User: The target is Mpv17-like protein from Fabrea salina.

Target sequence: MASAIWKSYCKLLDRRPIFTQVVSGAVLTWFADWVSQTYLEDEAKYDKRRGAVLAAYGGIEVPLEGMFWFPFLEKVVGHSNQLGSVIKKTVLDQFLFTPCEVFVFMKWTNSLESREETFSEKLKRDFSITLMGIYTMWIPLSFATFMLVPLRFRAVFGCFCDLFSDTFMAFAAHNDLQTKLKKYFS

Starting minibinder: PSKGQRLFIRLYEFMYELQQRAADTILDGIKNGESLEEMQAKFAEAAFETFSEMFEDVLEIIAQ

In silico complex, binder last:
């Protein structure tokens, strides 16, 4: 049963790569935010607008990686799976693309939600610690992606791995991350 | 621990398990002389198993 579902998903990805990436990104990012809102935050009510904003982000970001960023890396670095090429792609992905992605995510949520703080305040408080949190898991996984995952699957693989990262990012975007982390983990 | 803490930890463990499965796949592939295609296929299976186990555990935590 599970293997048959996976094979069907792979066929859909091959036939309709943009659709599959949009739906996967939207659903999984929505789910990650739902986990954050329901179980990680002290909010009394679920905010449907926030869920829609994050679903829209995921539905745009995942196909952006799959159709443009990862193919761009293959074009400029090469198709080789040699260690040097994999390291180059990993460095570009984690130290160029990922900081830009965190920046865009913070701007996206700040602009499209009714937020009490300015984008500048949020960025100053939380950008570095959010980025470091992502790096704890994603640098090794980015290496694995470029070594072991064929190009056509890289965006969706990242999308599924991102269940943790998106939950963390949803929490970080909507809370004072330093204060809340001290509360939960000190 | 709270349900939220259990979910957060389980999702963290999921990513860590994926890192371990990737490392194991590469090391076993080198040791056994496997082709890149063989390693990619093994990792695809490992990744799917890891995701499936994580999703089941997440649903169990939610249901409790």
């Amino acid at each position: 049963m599970a293997s048959a579902i996976w094979k069907s998903y792979c066929k859909l990805l091959d036939r309709r790569p943009i659709f599959t990436q949009v739906v996967s990104g939207a659903v999984l990012t929505w789910f990650a935010d739902w986990v954050s809102q329901t179980y990680l935050e002290d909010e009394a009510k679920y905010d449907k607008r926030r869920g829609a904003v994050l679903a829209a982000y995921g539905g745009i970001e995942v196909p952006l990686e799959g159709m443009f960023w990862f193919p761009f890396l293959e074009k400029v670095v090469g198709h080789s799976n040699q260690l040097g090429s994999v390291i180059k792609k990993t460095v570009l992905d984690q130290f160029l693309f990922t900081p830009c992605e965190v920046f865009v995510f913070m701007k996206w949520t700040n602009s499209l939600e009714s937020r009490e703080e300015t984008f500048s305040e949020k960025l100053k408080r939380d950008f570095s610690i959010t980025l470091m949190g992502i790096y704890t898991m994603w640098i090794p996984l980015s290496f694995a992606t470029f070594m072991l995952v064929p190009l056509r699957f890289r965006a969706v693989f990242g999308c599924f791995c991102d269940l943790f990262s998106d939950t963390f990012m949803a929490f970080a975007a909507h809370n004072d991350l330093q204060t809340k982390l001290k509360k939960y983990f000190s | 621990p709270s349900k939220g803490q259990r979910l957060f930890i389980r999702l963290y463990e999921f990513m860590y398990e994926l890192q371990q499965r990737a490392a194991d796949t590469i090391l076993d592939g080198i040791k056994n002389g496997e082709s890149l295609e063989e390693m990619q296929a093994k990792f695809a299976e490992a990744a799917f198993e890891t995701f499936s186990e994580m999703f089941e555990d997440v649903l169990e935590i939610i249901a409790q």

Reply: All structures and outcomes here are model-based predictions, untested by experiment.

User: Classify the effect of the binder replacement V58M on predicted affinity: enhancing, neutral, or detrimental?

Reply: Enhancing, by prediction. Val58, in the binder's second helix, only grazes the target's Phe31, whereas methionine rests against the ring, probably because it is longer and more flexible. The binder's Met15 also gains contact with the target's Cys161. This mutant becomes the best design so far.

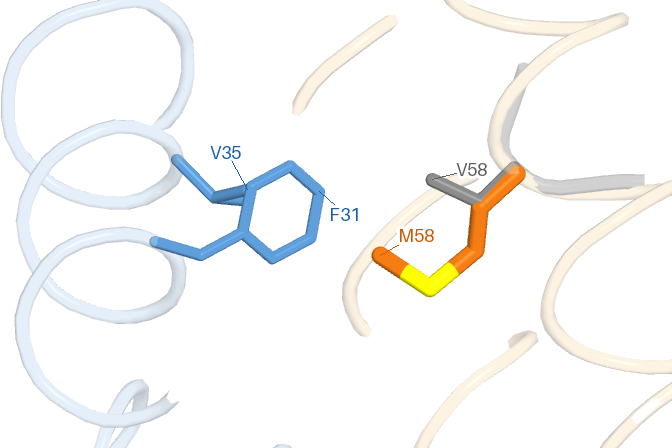
V58M near the target's Phe31 and Val35, with the old side chain gray, the new one orange and target residues blue. Here and below, any dashes link polar atoms that lie close in one sampled model; the description keeps to bonds found in a majority of the models.

User: Relative to the best design so far, would Q40N, F43H and F51Y together be expected to raise or lower binding?

Reply: They are predicted to lower it sharply. Before the change, these second-helix residues cover a largely nonpolar surface of the target: Gln40 meets Leu148 and Pro150, Phe43 meets Leu148, Val149 and Phe157, and Phe51 meets Phe157 and Phe160. More polar rings may suit it poorly, but the mutant cannot be placed reliably on the target, so its contacts are unknown and no single replacement can be blamed.

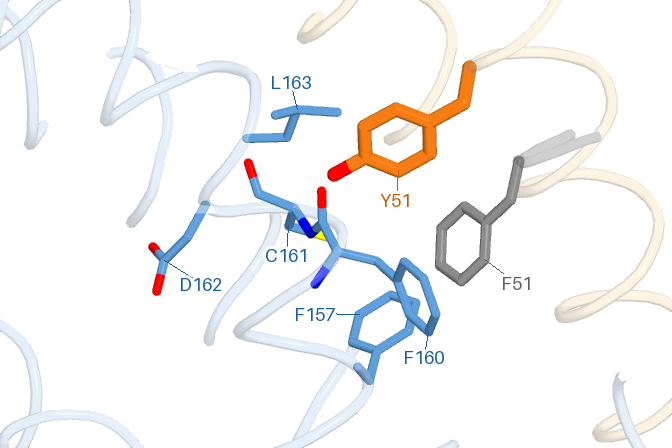
F51Y with the target's Phe157, Phe160, Cys161, Asp162 and Leu163.

User: Comment on whether Y12A is expected to favour or disfavour binding.

Reply: It is predicted to favour binding. Tyr12, in the first helix, lies against the target's Met137 and Phe164. Alanine keeps only Phe164, while the binder's Phe55 gains the target's Leu28. Removing a bulky ring may let the helices settle more comfortably. Ala12 is carried forward alongside Met58.

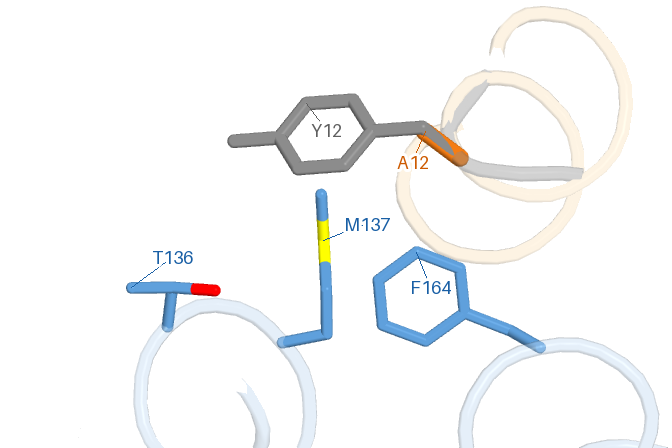
Y12A with the target's Thr136, Met137 and Phe164.

User: Does L7Q strengthen the binder's modelled hold on the target?

Reply: No, predicted binding gets much weaker. Leu7, early in the first helix, touches the target's Val35 and Tyr39; glutamine retains only Tyr39, suggesting that an amide is a poor partner for valine. The binder's Leu18 gains the target's Cys161, but the second helix loses contacts with the target's Trp6 and Cys10. Leu7 stays.

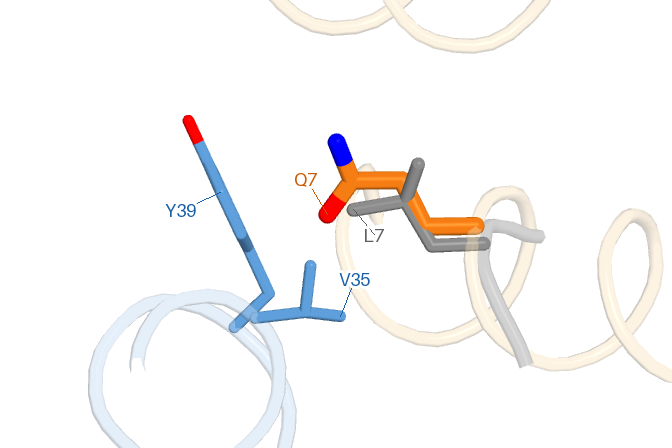
L7Q with the target's Val35 and Tyr39.

User: How would you classify L36I: enhancing, neutral, or detrimental?

Reply: Neutral, in the model. Both leucine and isoleucine at this second-helix position touch Asn81 in a target loop, so the branching of the side chain seems to matter little. The replacement is not kept.

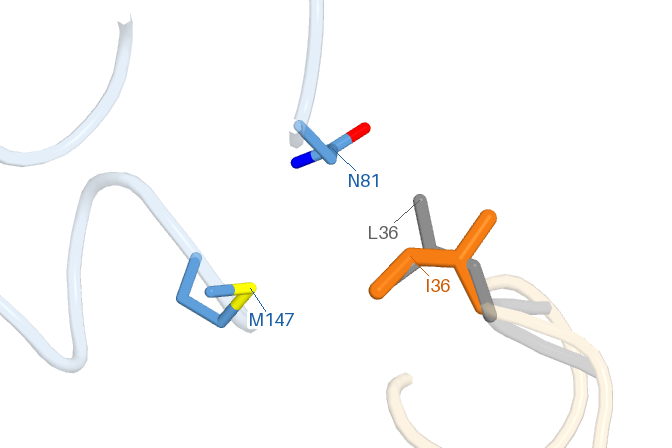
L36I with the target's Asn81 and Met147.

User: Would combining F51M, F55L and I62M be expected to raise or lower binding?

Reply: Lower it, by prediction. All three sit in the second helix. Met51 keeps the phenylalanine's target partners, Trp6, Phe157 and Phe160. Leu55 trades the target's Leu28, Phe160 and Leu163 for Trp6, and Met62 adds Phe31 to Trp34 and Tyr39. The binder's Phe14 also loses the target's Cys161. Giving up two rings may loosen the fit, though the individual effects cannot be separated. None is adopted.

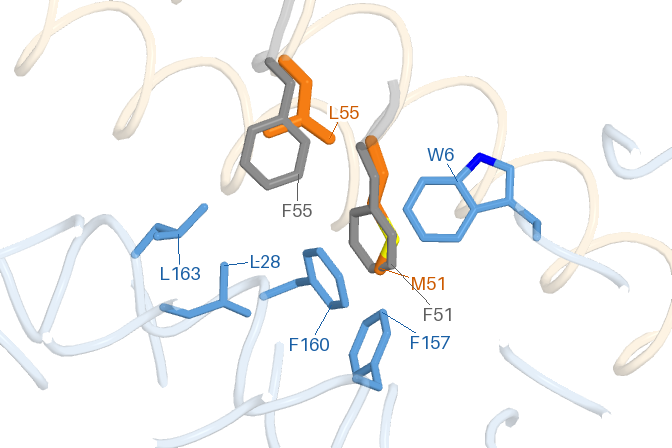
F51M and F55L with the target's Trp6, Leu28, Phe157, Phe160 and Leu163.

User: Is Q19N favourable or unfavourable for predicted binding?

Reply: Unfavourable, as computed. Gln19, in the first helix, hydrogen-bonds to the backbone of the target's Met137 and touches Pro140 and Leu141. Asparagine keeps all this and adds a bond to the Leu141 backbone, so local contacts do not explain the decline. The shorter side chain may shift the binder, whose Gln40 and Phe48 lose the target's Pro150 and Cys10, respectively. Gln19 remains.

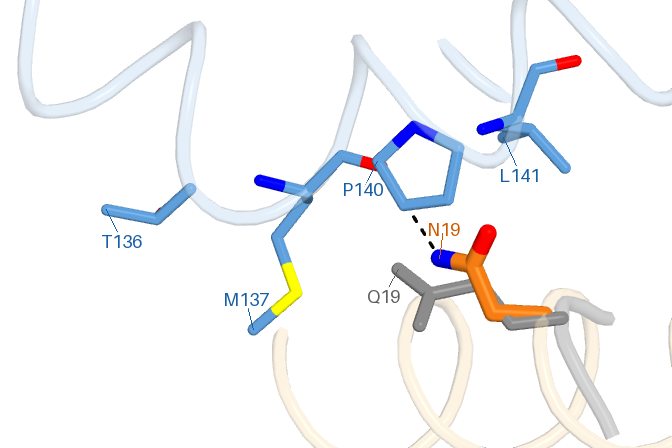
Q19N with the target's Thr136, Met137, Pro140 and Leu141.

User: Does A12G tighten the binder's modelled grip?

Reply: No, it is expected to weaken it greatly. Alanine's methyl group rests on the target's Phe164, which glycine scarcely reaches. The binder's Leu11 and Met15 also lose the target's Thr167 and Cys161, respectively. Glycine tends to destabilize helices as well, so this position appears to need a small side chain rather than none. Ala12 stays.

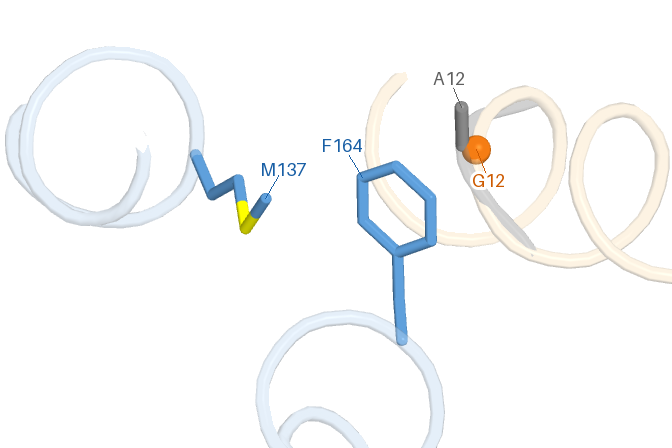
A12G with the target's Met137 and Phe164.

User: Classify F48N as enhancing, neutral, or detrimental.

Reply: Strongly detrimental, by prediction. Phe48, in the second helix, lies against the target's Trp6 and Cys10, and its backbone hydrogen-bonds to Trp6. Asparagine merely brushes Trp6, probably being too small and polar to cover it. Although the binder's Leu18 gains the target's Cys161, the first helix loses the target's Val35, Thr167 and Phe168. Phe48 is retained.

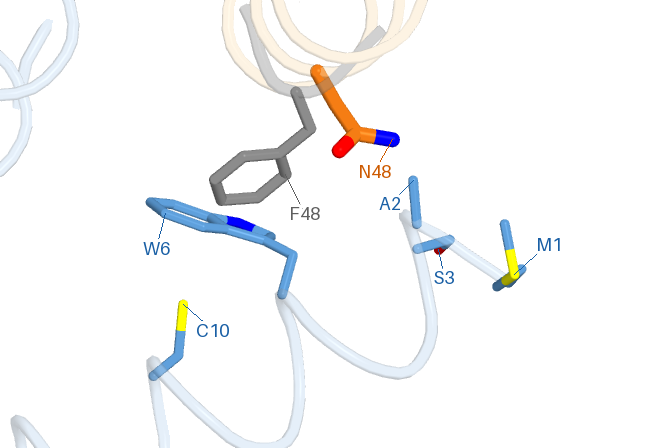
F48N with the target's Met1, Ala2, Ser3, Trp6 and Cys10.

User: Compared with the best design so far, would F14M, Y16I and L36I together be predicted to raise or lower binding?

Reply: They are expected to raise it. In the first helix, Met14 keeps the target's Cys161 but gives up Phe160, while Ile16 reaches the target's Met137, where tyrosine has no lasting contact. Ile36 still touches the target's Asn81. The binder's Ala47 and Phe51 gain the target's Phe157 and Cys161, respectively. Since L36I alone looks neutral, the benefit plausibly comes from a better nonpolar fit at 14, 16 or both. All three are carried forward.

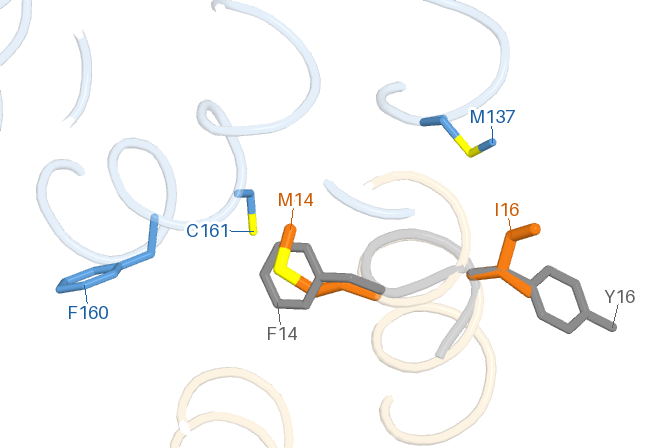
F14M and Y16I with the target's Met137, Phe160 and Cys161.

User: Comment on whether L11K, M14G and I26Y together favour or disfavour predicted binding.

Reply: They heavily disfavour it in the model. All lie in the first helix. Leu11 nestles against the target's Leu163, Phe164 and Thr167; lysine keeps Phe164 and hydrogen-bonds to Thr167 and the Leu163 backbone. Gly14 loses the target's Cys161, and Tyr26 keeps Met147 but loses Leu148. The same helix also loses contacts at 8, 15 and 16, while gaining one at 18. The new hydrogen bonds apparently cannot offset the lost nonpolar contact, though no one replacement is isolated. The mutant is dropped.

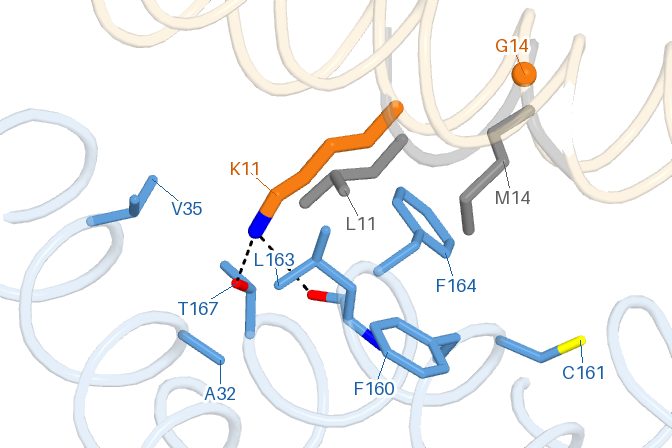
L11K and M14G with target residues including Phe160, Cys161, Leu163, Phe164 and Thr167.

User: Do Q5L, A12H and S52A together strengthen the predicted hold?

Reply: No, modelled binding gets weaker. In the first helix, Leu5 gives up glutamine's contact with the target's Tyr184 and only skims Leu40, while His12 touches Met137 and Phe164, as tyrosine does in the starting design. In the second, Ala52 cannot make serine's hydrogen bond to the target's Trp6, and the binder's Phe48 and Phe51 lose contacts around that residue. Renewed bulk at 12 or the missing hydroxyl could each contribute. None is kept.

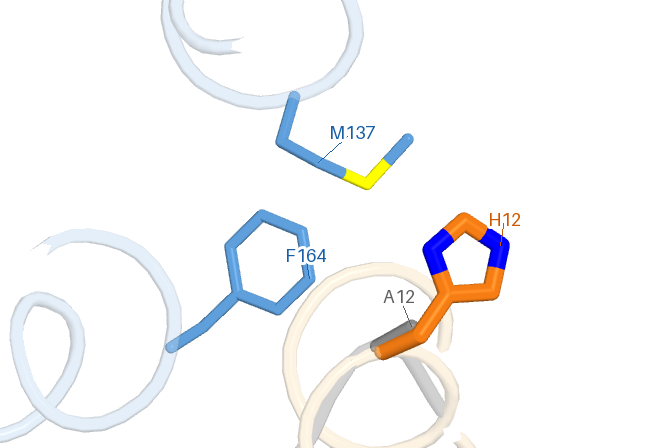
A12H with the target's Met137 and Phe164.

User: Is M58L enhancing, neutral, or detrimental for computed affinity?

Reply: Neutral, according to the prediction. Leucine makes only glancing contact with the target's Phe31, where methionine sits firmly. Valine also grazes that ring yet fares worse than methionine, so this contact alone does not explain the pattern. Met58 stays.

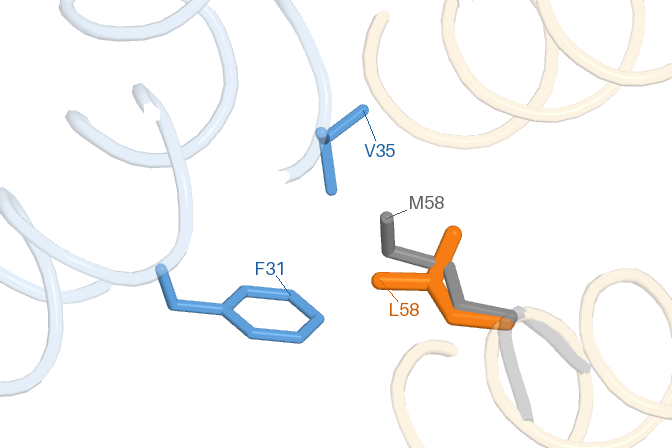
M58L with the target's Phe31 and Val35.

User: Would Q19M, I36L and F43L together be expected to raise or lower binding?

Reply: They are predicted to lower it a great deal. The mutant has no dependable modelled position, so only the old contacts are available. Methionine cannot reproduce Gln19's hydrogen bond to the target's Met137 backbone, and leucine is smaller than the Phe43 ring spanning the target's Leu148, Val149 and Phe157. Either could matter, whereas the two residues at 36, beside the target's Asn81, look interchangeable. The best design so far stands.

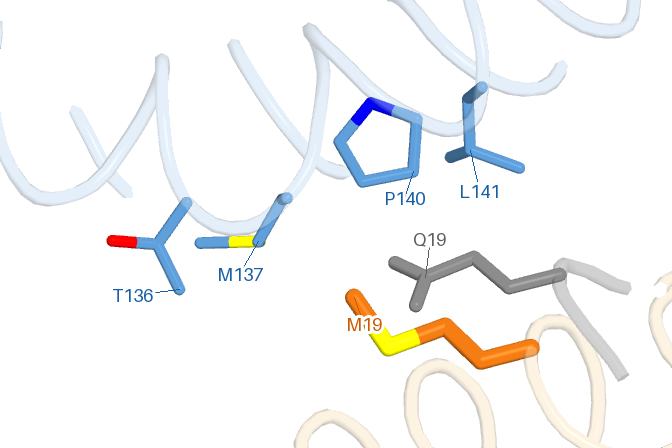
Q19M with the target's Thr136, Met137, Pro140 and Leu141.

User: Is F55M expected to favour or disfavour binding?

Reply: It is predicted to do neither. Methionine exchanges the ring's contacts with the target's Leu28, Phe160 and Leu163 for one with Trp6, and the binder's Ile62 gains the target's Phe31. These gains may balance the losses, suggesting that a ring is optional here. Phe55 is retained.

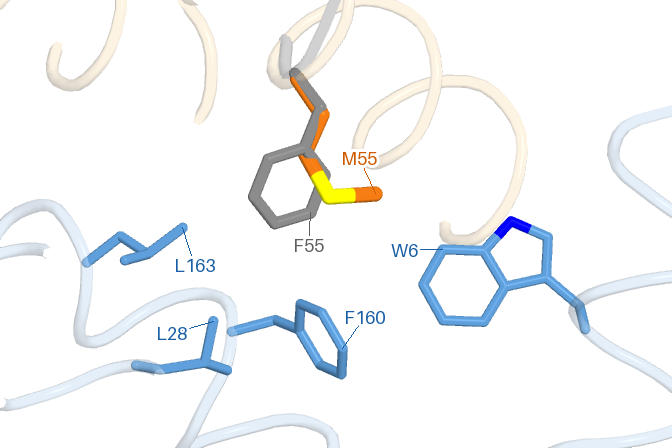
F55M with the target's Trp6, Leu28, Phe160 and Leu163.

User: Does the combination F8Y, F48Y and F51H strengthen modelled binding?

Reply: No, binding is expected to weaken. Tyr8, in the first helix, keeps the target's Leu40, Phe164 and Phe168. Tyr48 still touches the target's Trp6 and hydrogen-bonds to Ser3, but loses Cys10 and the backbone bond to Trp6. His51 keeps the target's Phe157 and Phe160 while losing Trp6 and Cys161. The binder's Ser52 and Leu11 also lose the target's Trp6 and Thr167, respectively. Collectively, more polar rings seem ill suited to these oily surfaces, and none is adopted.

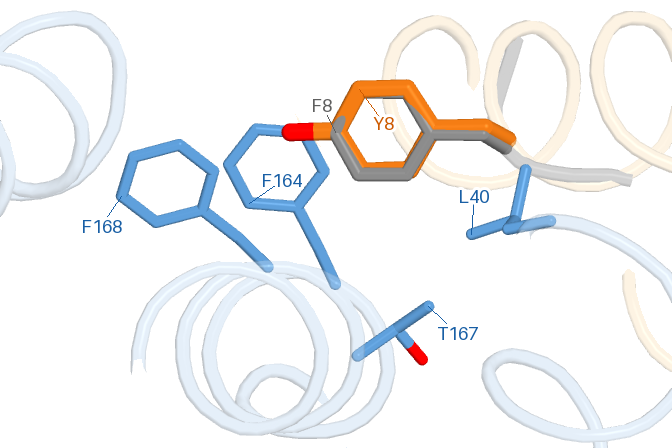
F8Y with the target's Leu40, Phe164, Thr167 and Phe168.

User: Classify the effect of F48L: enhancing, neutral, or detrimental?

Reply: Neutral, by computation. Leucine loses the target's Cys10 and the backbone hydrogen bond to Trp6, but still lies against Trp6. Set beside the asparagine result, this suggests that nonpolar cover for Trp6 matters more than aromaticity. Phe48 stays.

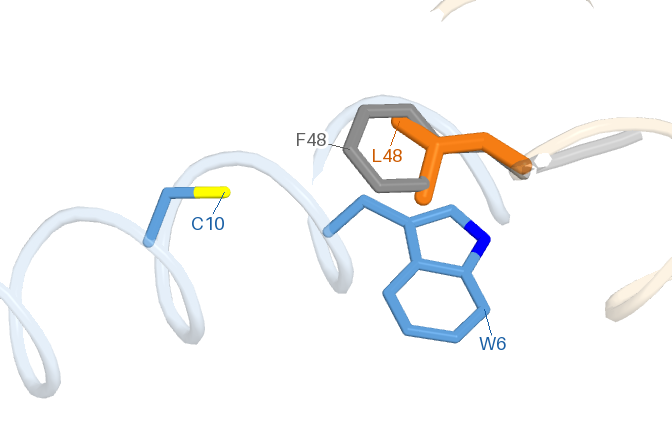
F48L with the target's Trp6 and Cys10.

User: Relative to the best design so far, would M14R be expected to raise or lower binding?

Reply: Lower it substantially, by prediction. Methionine touches the target's Cys161, whereas arginine finds no stable partner, perhaps because its charge is unwelcome on this nonpolar patch. The binder's Leu18 gains the target's Leu141, but the first helix loses the target's Val35, Trp138 and Thr167. Met14 remains.

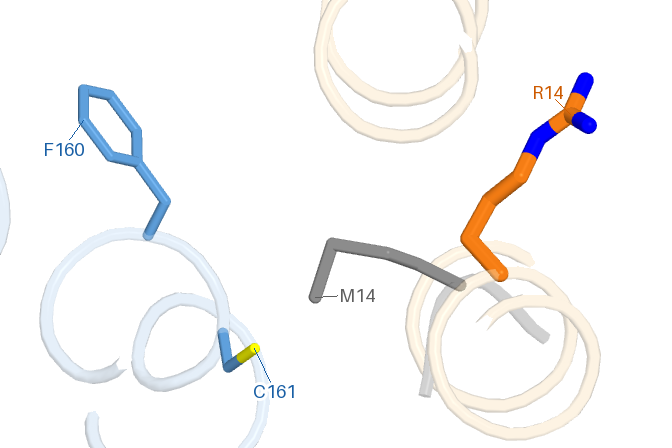
M14R with the target's Phe160 and Cys161.

User: Which design is best overall?

Reply: The mutant carrying Y12A, F14M, Y16I, L36I and V58M. It is predicted to bind far better than the starting design, with a confidently modelled interface.

Final sequence: PSKGQRLFIRLAEMMIELQQRAADTILDGIKNGESIEEMQAKFAEAAFETFSEMFEDMLEIIAQ

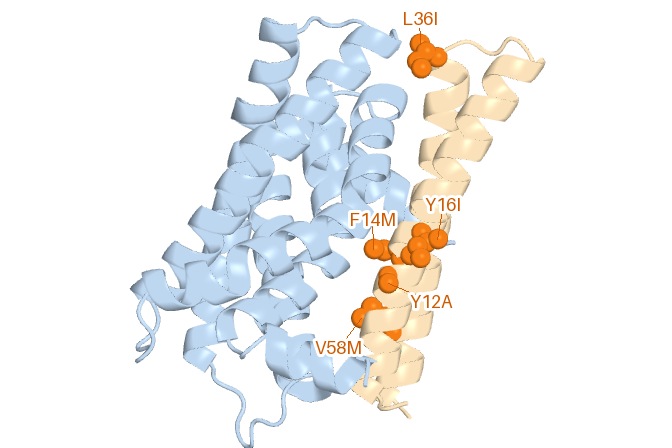
The final complex, with the target pale blue, the binder pale orange and side chains that differ from the start as orange spheres.

User: What does this target want from a binder?

Reply: The predictions favour a broad, mostly nonpolar face across both helices. On the first, they prefer leucine at 7 against the target's Val35 and Tyr39, alanine at 12 against Phe164, an uncharged nonpolar residue such as methionine at 14 by Cys161, and glutamine at 19 reaching the Met137 backbone. On the second, they prefer phenylalanine or leucine at 48 over the target's Trp6, and methionine or leucine at 58 near Phe31. Positions 36 and 55 tolerate the conservative nonpolar swaps tried singly.

The binder's Phe8, Leu11, Ile16, Ile26, Phe43, Phe51 and Ser52 also carry the modelled interface, but change only in combinations, so their individual needs are less certain. Met15 makes broad contact and is never varied.

The predictions argue against polar replacements at 7 and 48, arginine at 14, glycine or a bulky ring at 12, and shortening Gln19. An extra hydrogen bond is no guarantee of better predicted binding when nonpolar contacts are lost along with it.